Biochemist: Which surface does this 74-residue minibinder cover on its target, ribosomal RNA large subunit methyltransferase M from Colwellia psychrerythraea? These are the two chains we start from.

Target sequence: MTSIVLFCRPGFEKECGAEIQEKAAWNEMYGYLELKINQGLVFFHLHESAHGEALMNKLPLKRLIFARQWFVTVTDKIDLPDYNRVEAITEALGNDWQYSDLRMEMADDNDGKSLSKFCRKLSVPLRQALRKNKVLTQKGNNSADDPEGAILHALFLSGQEVILGFSLARNSSPHVMGIPRLKFPSASPSRSTLKLDEAFLHFIPRDEWDERLTSGMNAVDLGSAPGGWTYQLVRRGMMVTAIDNGLMAESLMETGQVKHKMMDGFKYVPLKQNVYWLVCDMIEKPQRVAKLMSEWLLHGHCKEAMFNLKLPMKGRYQQVTNDLQTIKDAFTKHNVKYELYAKHLYYDREEVTVHARLLSPAPLRAKE

Starting binder sequence: MEGLSEEERRRLRDFMEEALFEFFREQSDADENKELYWEFLRAESTGSLDALVALVEAHPELAAHLRRFARRRS

Computed backbone of the complex, before any changes:
């Protein structure tokens, strides 16, 4: 039986499941869900085995809001012996296919995290055996080096149970389990800084950073205090206008790169048309935030926007879909080309992060 | 909270946030629950352990849930 395995934040399995089922159906690919509630895993069991590879090719992972990582199963669950686990895996996998890299993965819960040391120890002899059998390439440790390569996934349900599968390097997360290992910078005044750090890593291709995350850019941070998101802009050499009635951290103000304006972020209008980045982590109704972001872009007040949309307690997938549709409708009404992507990032909680930019000139005059 | 190291304060904050997010996922969408949810989101956004403690002290249902959550995790 061929399945799609999806990794999500624990507690969001229903949203992740609803999304894959709906978006697979757009491609006329059907199956049924098995939700691993509070483990951050969703199994989408396909009615037709050929649809696994087909879906991996046709549906971009970047269009799945609630999935961090995914793979197509090539084995059913394998029971591993106490000895010779590597041999059991290599025999079950065979040598008919070649992979450019290996991901050792586990559930995102306490039981799964306890397998981390086991996976690290097993990885060494497993990689050696796979290379010896020519199942793993000699060079395949970086997806950027082989974007057309396939990635082997080994999901350990326990020390005795594993599921093997593949993803395409060009259509999977470069991170094990889709989890970037970001270090909290001690210089940041808030842990919210990790949300924007991950957002830039996720939404902006690394080879475009020199053009889109450039020292000297002007940025605006709406709802900025105490400055976790402002810190990410400042450390990249940007000049930041921080809009919040609350106080900014002194360490950020001392940089000389921050101008603090104590006012309502919904009322601020920039004086000049020289802002590249708008960022917004305001705690507000998502429809209001979505409208504000689209207005900034349509009026040419920024080139790119990175923002959070807070999730309700219930109907979270439908609410995000509606909020994004409101933005799409505004862009379509003004006949602009655009990029708009959303992801429930690892460092997000009850919110999704959205990136938006116009690919056409802004159609409306700057507000006064 | 007296006598807690900075590391202990951060761990307690993370623990309380996880517990309170669980609480709200279990609630109905009645208006009073929605209003409390927004209070929680504002307290959580400050990054302040003291803000979360104040919220829990003001709402006995949150305190009760936090104690149940702690027992399940011990």
């Amino acid at each position: 039986m061929t399945s799609i395995v999806l990794f999500c934040r624990p507690g969001f399995e229903k949203e992740c499941g609803a999304e894959i089922q709906e978006k697979a159906a757009w491609n006329e690919m059907y199956g049924y869900l098995e939700l691993k509630i509070n483990q951050g895993l969703v199994f989408f069991h396909l009615h037709e085995s050929a649809h696994g590879e087909a879906l991996m090719n046709k549906l971009p992972l970047k269009r799945l809001i609630f999935a961090r990582q995914w793979f197509v199963t090539v084995t059913d669950k394998i029971d591993l012996p106490d000895y010779n686990r590597v041999e059991a895996i290599t025999e079950a996998l065979g040598n008919d296919w070649q992979y450019s890299d290996l991901r050792m993965e586990m559930a995102d819960d306490n039981d799964g995290k306890s397998l981390s040391k086991f996976c690290r120890k097993l990885s060494v002899p497993l990689r050696q055996a796979l290379r010896k059998n020519k199942v793993l390439t000699q060079k395949g440790n970086n997806s950027a080096d082989d974007p057309e390569g396939a990635i082997l996934h080994a999901l350990f349900l326990s020390g005795q149970e594993v599921i093997l599968g593949f993803s395409l390097a060009r259509n999977s997360s470069p991170h094990v389990m889709g989890i970037p290992r970001l270090k909290f910078p001690s210089a940041s005044p808030s842990r919210s800084t990790l949300k924007l750090d991950e957002a830039f890593l996720h939404f902006i291709p690394r080879d475009e950073w020199d053009e889109r995350l450039t020292s000297g850019m002007n940025a605006v941070d709406l709802g900025s205090a105490p400055g976790g998101w402002t810190y990410q802009l400042v450390r990249r050499g940007m000049m930041v206008t921080a809009i919040d009635n609350g106080l900014m951290a002194e360490s950020l103000m001392e940089t000389g790169q921050v101008k603090h304006k104590m006012m309502d972020g919904f009322k601020y209008v920039p004086l000049k048309q020289n802002v590249y980045w708008l960022v917004c982590d305001m705690i507000e109704k998502p429809q209001r935030v979505a409208k504000l972001m689209s207005e900034w872009l349509l009026h040419g007040h920024c080139k790119e926007a990175m923002f959070n949309l807070k999730l309700p307690m219930k109907g979270r997938y439908q609410q995000v879909t509606n909020d994004l549709q409101t933005i799409k409708d505004a862009f379509t009404k003004h006949n602009v080309k655009y990029e708009l992507y959303a992801k429930h990032l690892y460092y997000d909680r009850e919110e999704v992060t959205v990136h938006a930019r116009l690919l056409s000139p802004a159609p409306l005059r700057a507000k006064e | 909270m007296e006598g807690l190291s900075e590391e202990e304060r951060r761990r307690l904050r993370d623990f309380m946030e996880e517990a309170l997010f669980e609480f709200f996922r279990e609630q109905s969408d009645a208006d009073e629950n929605k209003e409390l949810y927004w209070e929680f989101l504002r307290a959580e956004s400050t990054g302040s352990l003291d803000a979360l403690v104040a919220l829990v002290e003001a709402h006995p249902e949150l305190a009760a849930h936090l104690r149940r959550f702690a027992r399940r995790r011990s």

Structural biologist: It covers a patch built mostly from loops. On the target, P312, M313 and K314 form the middle, with I283, E284 and K285 on one side and R349 and E350 on another. I283, P312 and M313 offer greasy contact, while the surroundings are charged: R191, K310, K314, R316 and R349 are basic, and D281, E284 and E350 are acidic. The binder lays two helices and the loop between them over this patch. From helix 1 come E17, F21, F24 and R25; from helix 2 come Y37, W38, R42 and S45. Structures and outcomes alike are computed, not measured: each effect comes from comparing how a structure prediction model scores the interfaces. Whether any of these designs really binds is unknown.

Biochemist: Take the binder's helix 2 first. What is the expected binding outcome of L41F?

Structural biologist: Probably diminished binding, so the starting design remains the parent. L41 sits on helix 2 and only grazes the target's I283. The model finds no settled placement for F41, so the contacts can't say much. One inference is that the bulkier, rigid aromatic ring is hard to accommodate here.

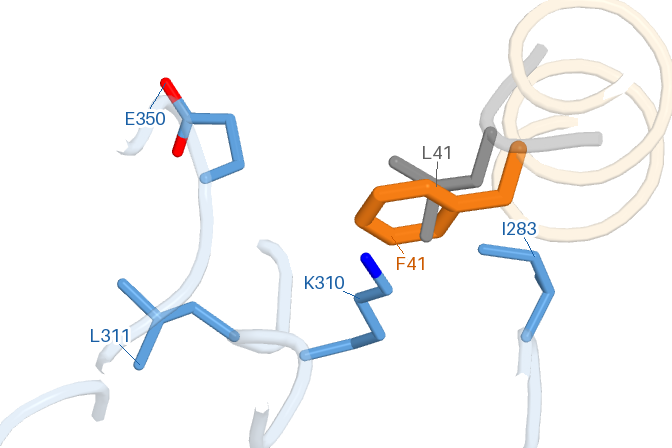
Close-up of L41F, with the old side chain in gray, the new one in orange and target residues I283, K310, L311 and E350 in blue. Dashes in these pictures mark polar contacts in a single prediction; some don't hold up in repeat predictions, and the text doesn't count them.

Biochemist: Does S45K hurt the binder's binding?

Structural biologist: No, it is predicted to help, and by a large margin. The edit is kept, and the mutant becomes the parent. S45, further along helix 2, rests against the target's I283. K45 keeps that contact, reaches D281 as well, and its side chain hydrogen-bonds to the backbone of G223. The likely reason is charge and length: a long, positive side chain suits a spot beside an acidic residue. R25's uneasy closeness to the target's R316, two positive charges together, also disappears from the model.

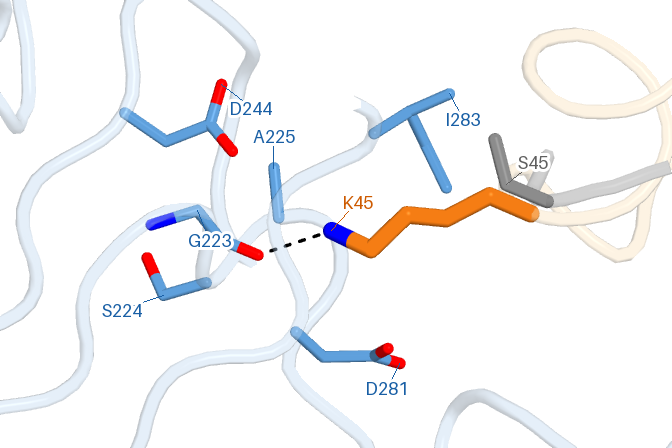
Close-up of S45K beside target residues G223, S224, A225, D244, D281 and I283.

Biochemist: True or false: the W38Y mutant binds the target less tightly than the parent does.

Structural biologist: True, by prediction, and the drop is large. The parent keeps W38. This helix 2 tryptophan lies across four target residues: I283, E284, K285 and K310. Y38 is left with I283 alone. Tyrosine is aromatic too, so the loss probably comes from its smaller surface, which can't cover the same ground.

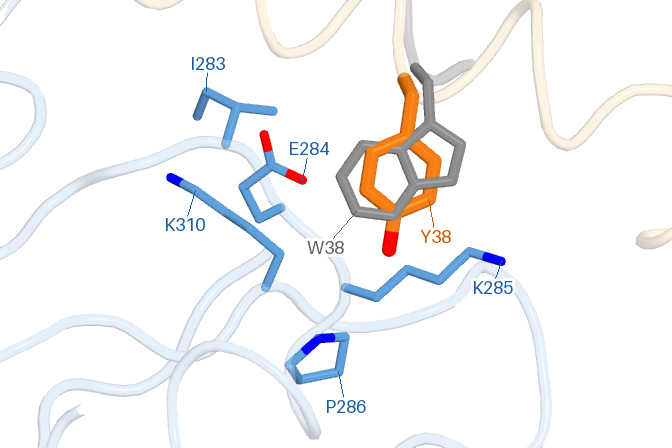
Close-up of W38Y with target residues I283, E284, K285, P286 and K310.

Biochemist: With F24Y, is binding to the target tightened or loosened?

Structural biologist: Loosened, by the model's reckoning, so F24 stays in the parent. F24 is on helix 1 and presses against the target's M313. Y24 does the same, so the contact itself doesn't explain the drop. The added hydroxyl may sit less comfortably against a nonpolar methionine. The model also brings R25 back near the target's R316, like charge facing like.

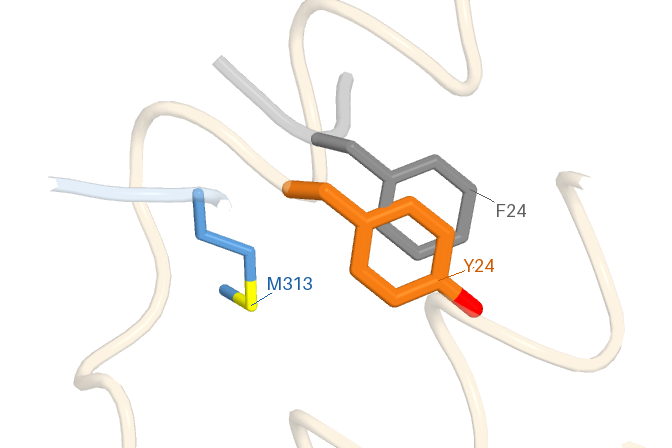
Close-up of F24Y against target residue M313.

Biochemist: Now three edits at once, E18D+K34E+Y37K. What outcome is expected?

Structural biologist: Probably improved binding, and all three edits pass into the parent. E18, on helix 1, has no steady partner, whereas D18 forms salt bridges with the target's R191 and R349. K34, at the start of helix 2, only brushes M313; E34 packs there, and its side chain hydrogen-bonds to M313's backbone. Y37 packs on P312 and M313 and hydrogen-bonds to the backbone of L311. K37 keeps that hydrogen bond and the M313 contact, gives up P312, and gains a salt bridge with E350. There is a cost: the backbones of R25 and Q27 lose their hydrogen bonds to K314. The new charge pairs plausibly outweigh that, but the edits came together, so none can be credited alone.

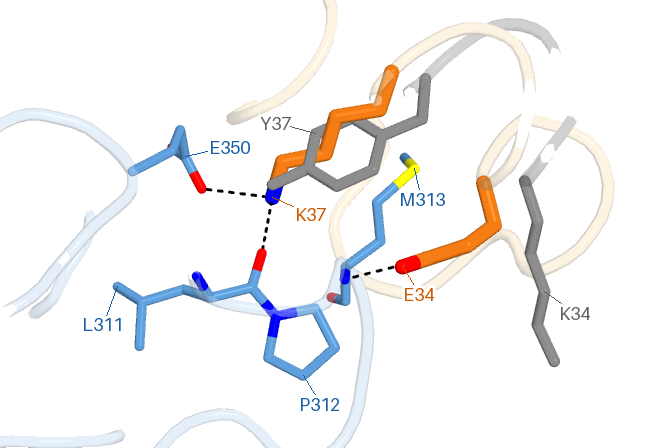
Close-up of Y37K and K34E, with target residues L311, P312, M313 and E350.

Biochemist: Does F21Y hurt the binder's binding?

Structural biologist: No, binding is predicted to be essentially unchanged, and the parent keeps F21. This helix 1 residue packs on the target's R349 and E350, and Y21 packs on the same pair. The aromatic ring is probably what counts, and both side chains have one. The extra hydroxyl picks up no listed partner.

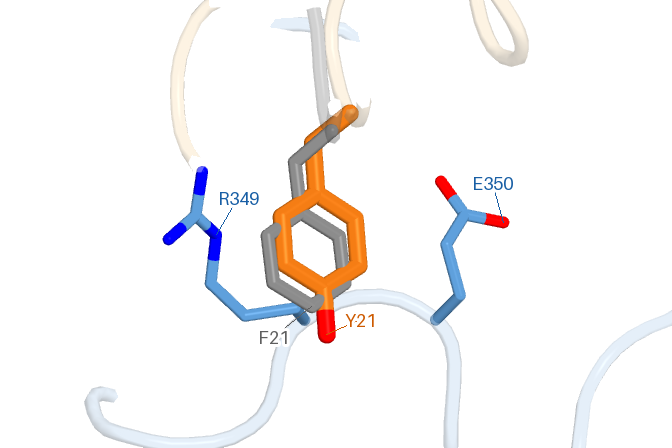
Close-up of F21Y beside target residues R349 and E350.

Biochemist: True or false: the R25N mutant binds less tightly than the parent.

Structural biologist: False; the two are predicted to be roughly equal, and R25 stays. In the current parent, R25 on helix 1 packs on the target's G11 and hydrogen-bonds to N38. N25 still packs on G11 but hydrogen-bonds to R316 instead. One polar contact replaces another, which may be why nothing much changes.

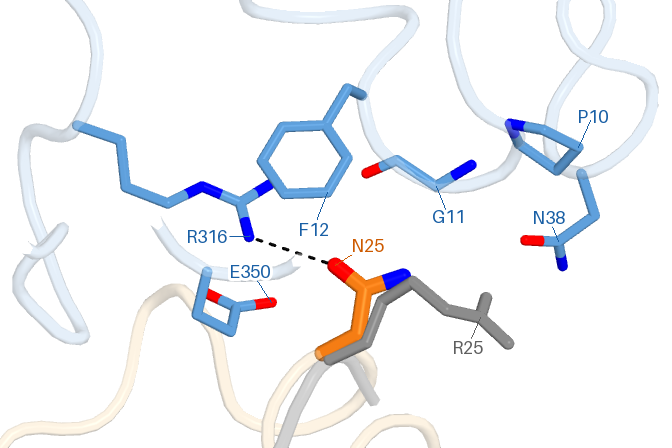
Close-up of R25N with target residues P10, G11, F12, N38, R316 and E350.

Biochemist: Back to position 41. With L41S, is binding tightened or loosened?

Structural biologist: Loosened, according to the prediction, so L41 remains. In this parent L41 packs properly on the target's I283. S41 makes only faint contact with I283 and K310. A small polar side chain probably offers too little greasy surface to a neighbor like isoleucine.

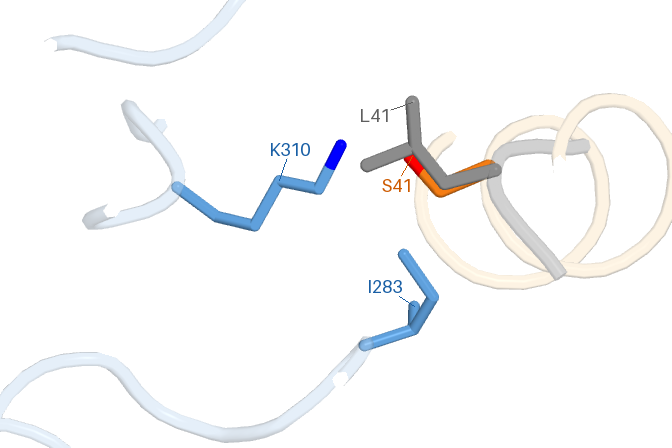
Close-up of L41S near target residues I283 and K310.

Biochemist: And F21M, what does the model expect there?

Structural biologist: Probably diminished binding, and F21 is retained. M21 still packs on the target's R349 and E350, so the same neighbors are touched. Since tyrosine holds its own here and methionine doesn't, the flat aromatic ring seems to matter more than greasiness alone. L41 also loses its contact with I283 in this model, which may add to the drop.

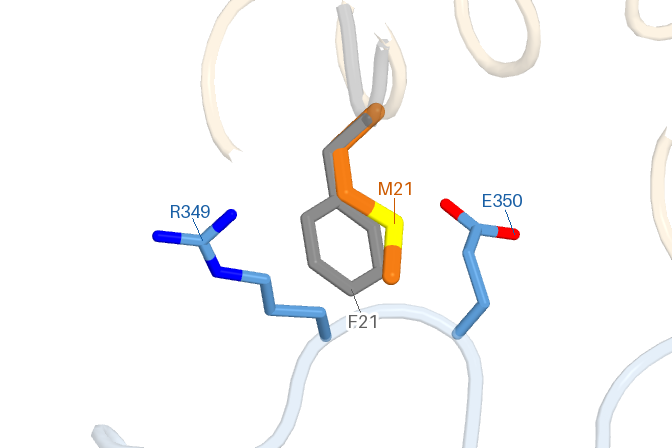
Close-up of F21M beside target residues R349 and E350.

Biochemist: Does N33L hurt the binder's binding?

Structural biologist: No, it is predicted to help. L33 is carried forward in a new parent. Position 33 is near the start of helix 2, facing the target's M313, and both side chains pack on that residue. The contact list barely distinguishes them, but a nonpolar leucine is a more natural partner for methionine than a polar asparagine, which is the likely reason.

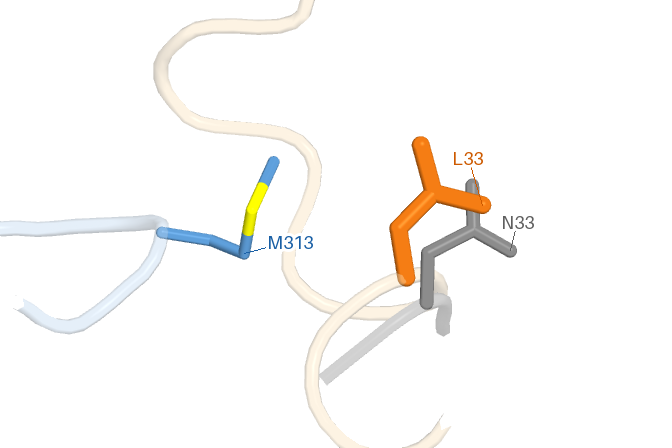
Close-up of N33L against target residue M313.

Biochemist: True or false: the F24L+L33A+L41Y mutant binds less tightly than the parent.

Structural biologist: True, on the model's evidence, and by a wide margin. None of the three is kept. L24 hardly meets the target's M313, where F24 packs firmly. A33 still touches M313, with a smaller side chain. Y41 packs on I283 and reaches K310 too. Elsewhere, K37 loses its salt bridge with E350, D31 its contact with K314, and K45 a hydrogen bond to the backbone of A225. Less greasy cover over M313 is a reasonable suspect, but the three edits can't be separated.

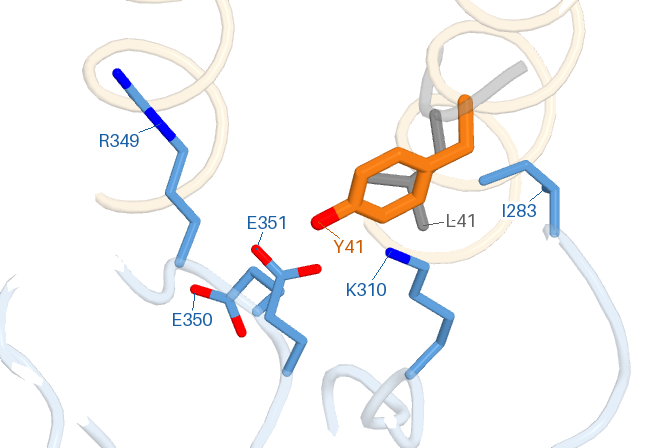
Close-up of L41Y with target residues I283, K310, R349, E350 and E351.

Biochemist: With R25Q+S28T+L33Q, is binding tightened or loosened?

Structural biologist: Loosened, the model suggests, so the parent is unchanged. Q25 still packs on the target's G11, and its backbone gains a hydrogen bond to P10. S28, in the loop between the helices, makes only marginal contact, and so does T28. Q33 packs on M313 as L33 does, though a polar side chain is probably a poorer match for it. D31 also loses K314, and E34 loses P312. Again, no single edit can be blamed with confidence.

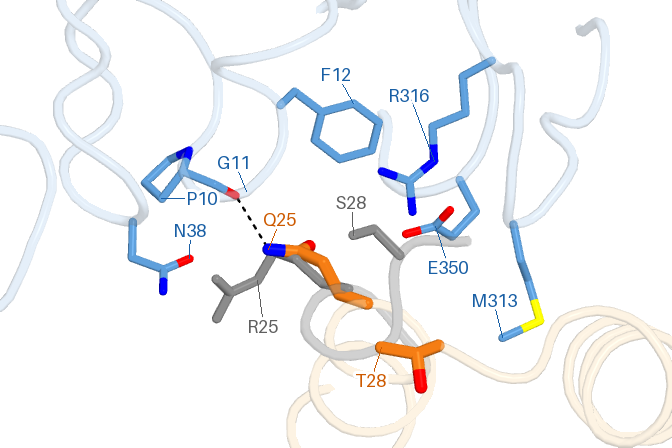
Close-up of R25Q and S28T with target residues P10, G11, F12, N38, M313, R316 and E350.

Biochemist: What is the expected outcome of L41M?

Structural biologist: Probably unchanged binding, and L41 stays in place. M41 packs on the target's I283 as leucine does, and also on K310. Both side chains are flexible, nonpolar and similar in size, which likely explains the tie. The added K310 contact brings no visible benefit.

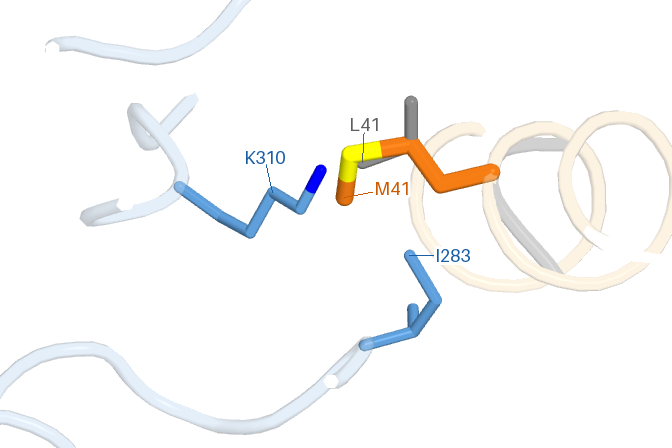
Close-up of L41M beside target residues I283 and K310.

Biochemist: Does K37Q hurt the binder's binding?

Structural biologist: Yes, it is predicted to hurt badly, so K37 is kept. K37 hydrogen-bonds to the backbone of L311, packs on M313 and E350, and forms a salt bridge with E350. Q37 retains only M313. Glutamine has no charge to offer the acidic E350, which is the simplest explanation. Nearby, E34 also loses its hydrogen bond to M313's backbone.

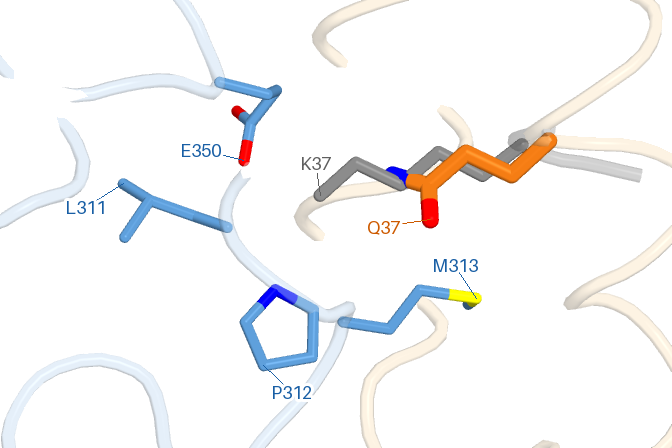
Close-up of K37Q with target residues L311, P312, M313 and E350.

Biochemist: True or false: the S28A mutant binds less tightly than the parent.

Structural biologist: False; binding is predicted to be about equal, and S28 stays. In the loop, S28 only skims the target's K14, M313 and R316, and A28 skims the last two. With so little contact to begin with, there is probably little to lose.

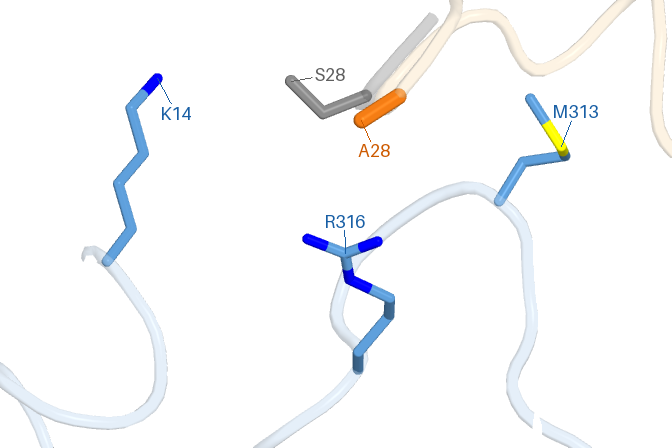
Close-up of S28A near target residues K14, M313 and R316.

Biochemist: So which design comes out best overall?

Structural biologist: The parent carrying S45K, E18D, K34E, Y37K and N33L. It is predicted to bind far better than the starting design, and the model is confident of its interface.

Final binder sequence: MEGLSEEERRRLRDFMEDALFEFFREQSDADELEELKWEFLRAEKTGSLDALVALVEAHPELAAHLRRFARRRS

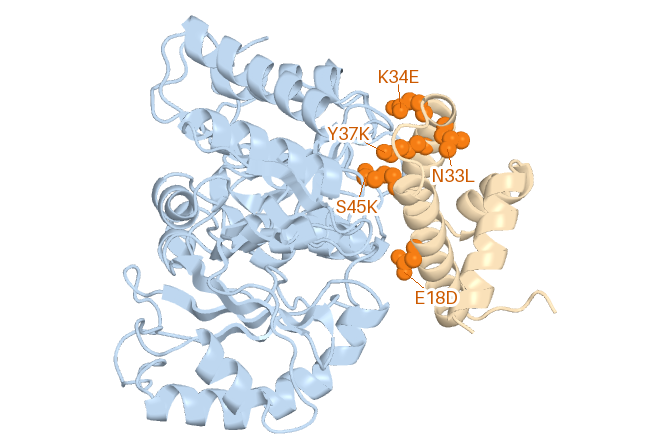
The whole final complex, with the target in pale blue, the binder in pale orange and the side chains that differ from the start as orange spheres.

Biochemist: What, then, does this target want from a binder?

Structural biologist: The predictions favor greasy side chains over the middle of the patch and well-placed charges around it. Against the target's M313, they favor phenylalanine at 24 and leucine at 33; tyrosine at 24 and asparagine at 33 do worse. Position 38 wants the full breadth of tryptophan across I283 to K285 and K310. Position 41 wants a flexible, nonpolar side chain, leucine or methionine, against I283; serine is too slight and phenylalanine fares worse. Position 21 wants an aromatic ring over R349 and E350.

For charge, lysine at 45 suits the neighborhood of D281 and the backbone of G223, and lysine at 37 suits E350. Acids at 18 and 34 go with R191 and R349 and with M313's backbone, though their separate worth is untested, since they arrived together with K37. Positions 25 and 28 look forgiving, at least to asparagine and alanine respectively. What to avoid is trimming the large side chains at the core, or removing the charge that faces E350.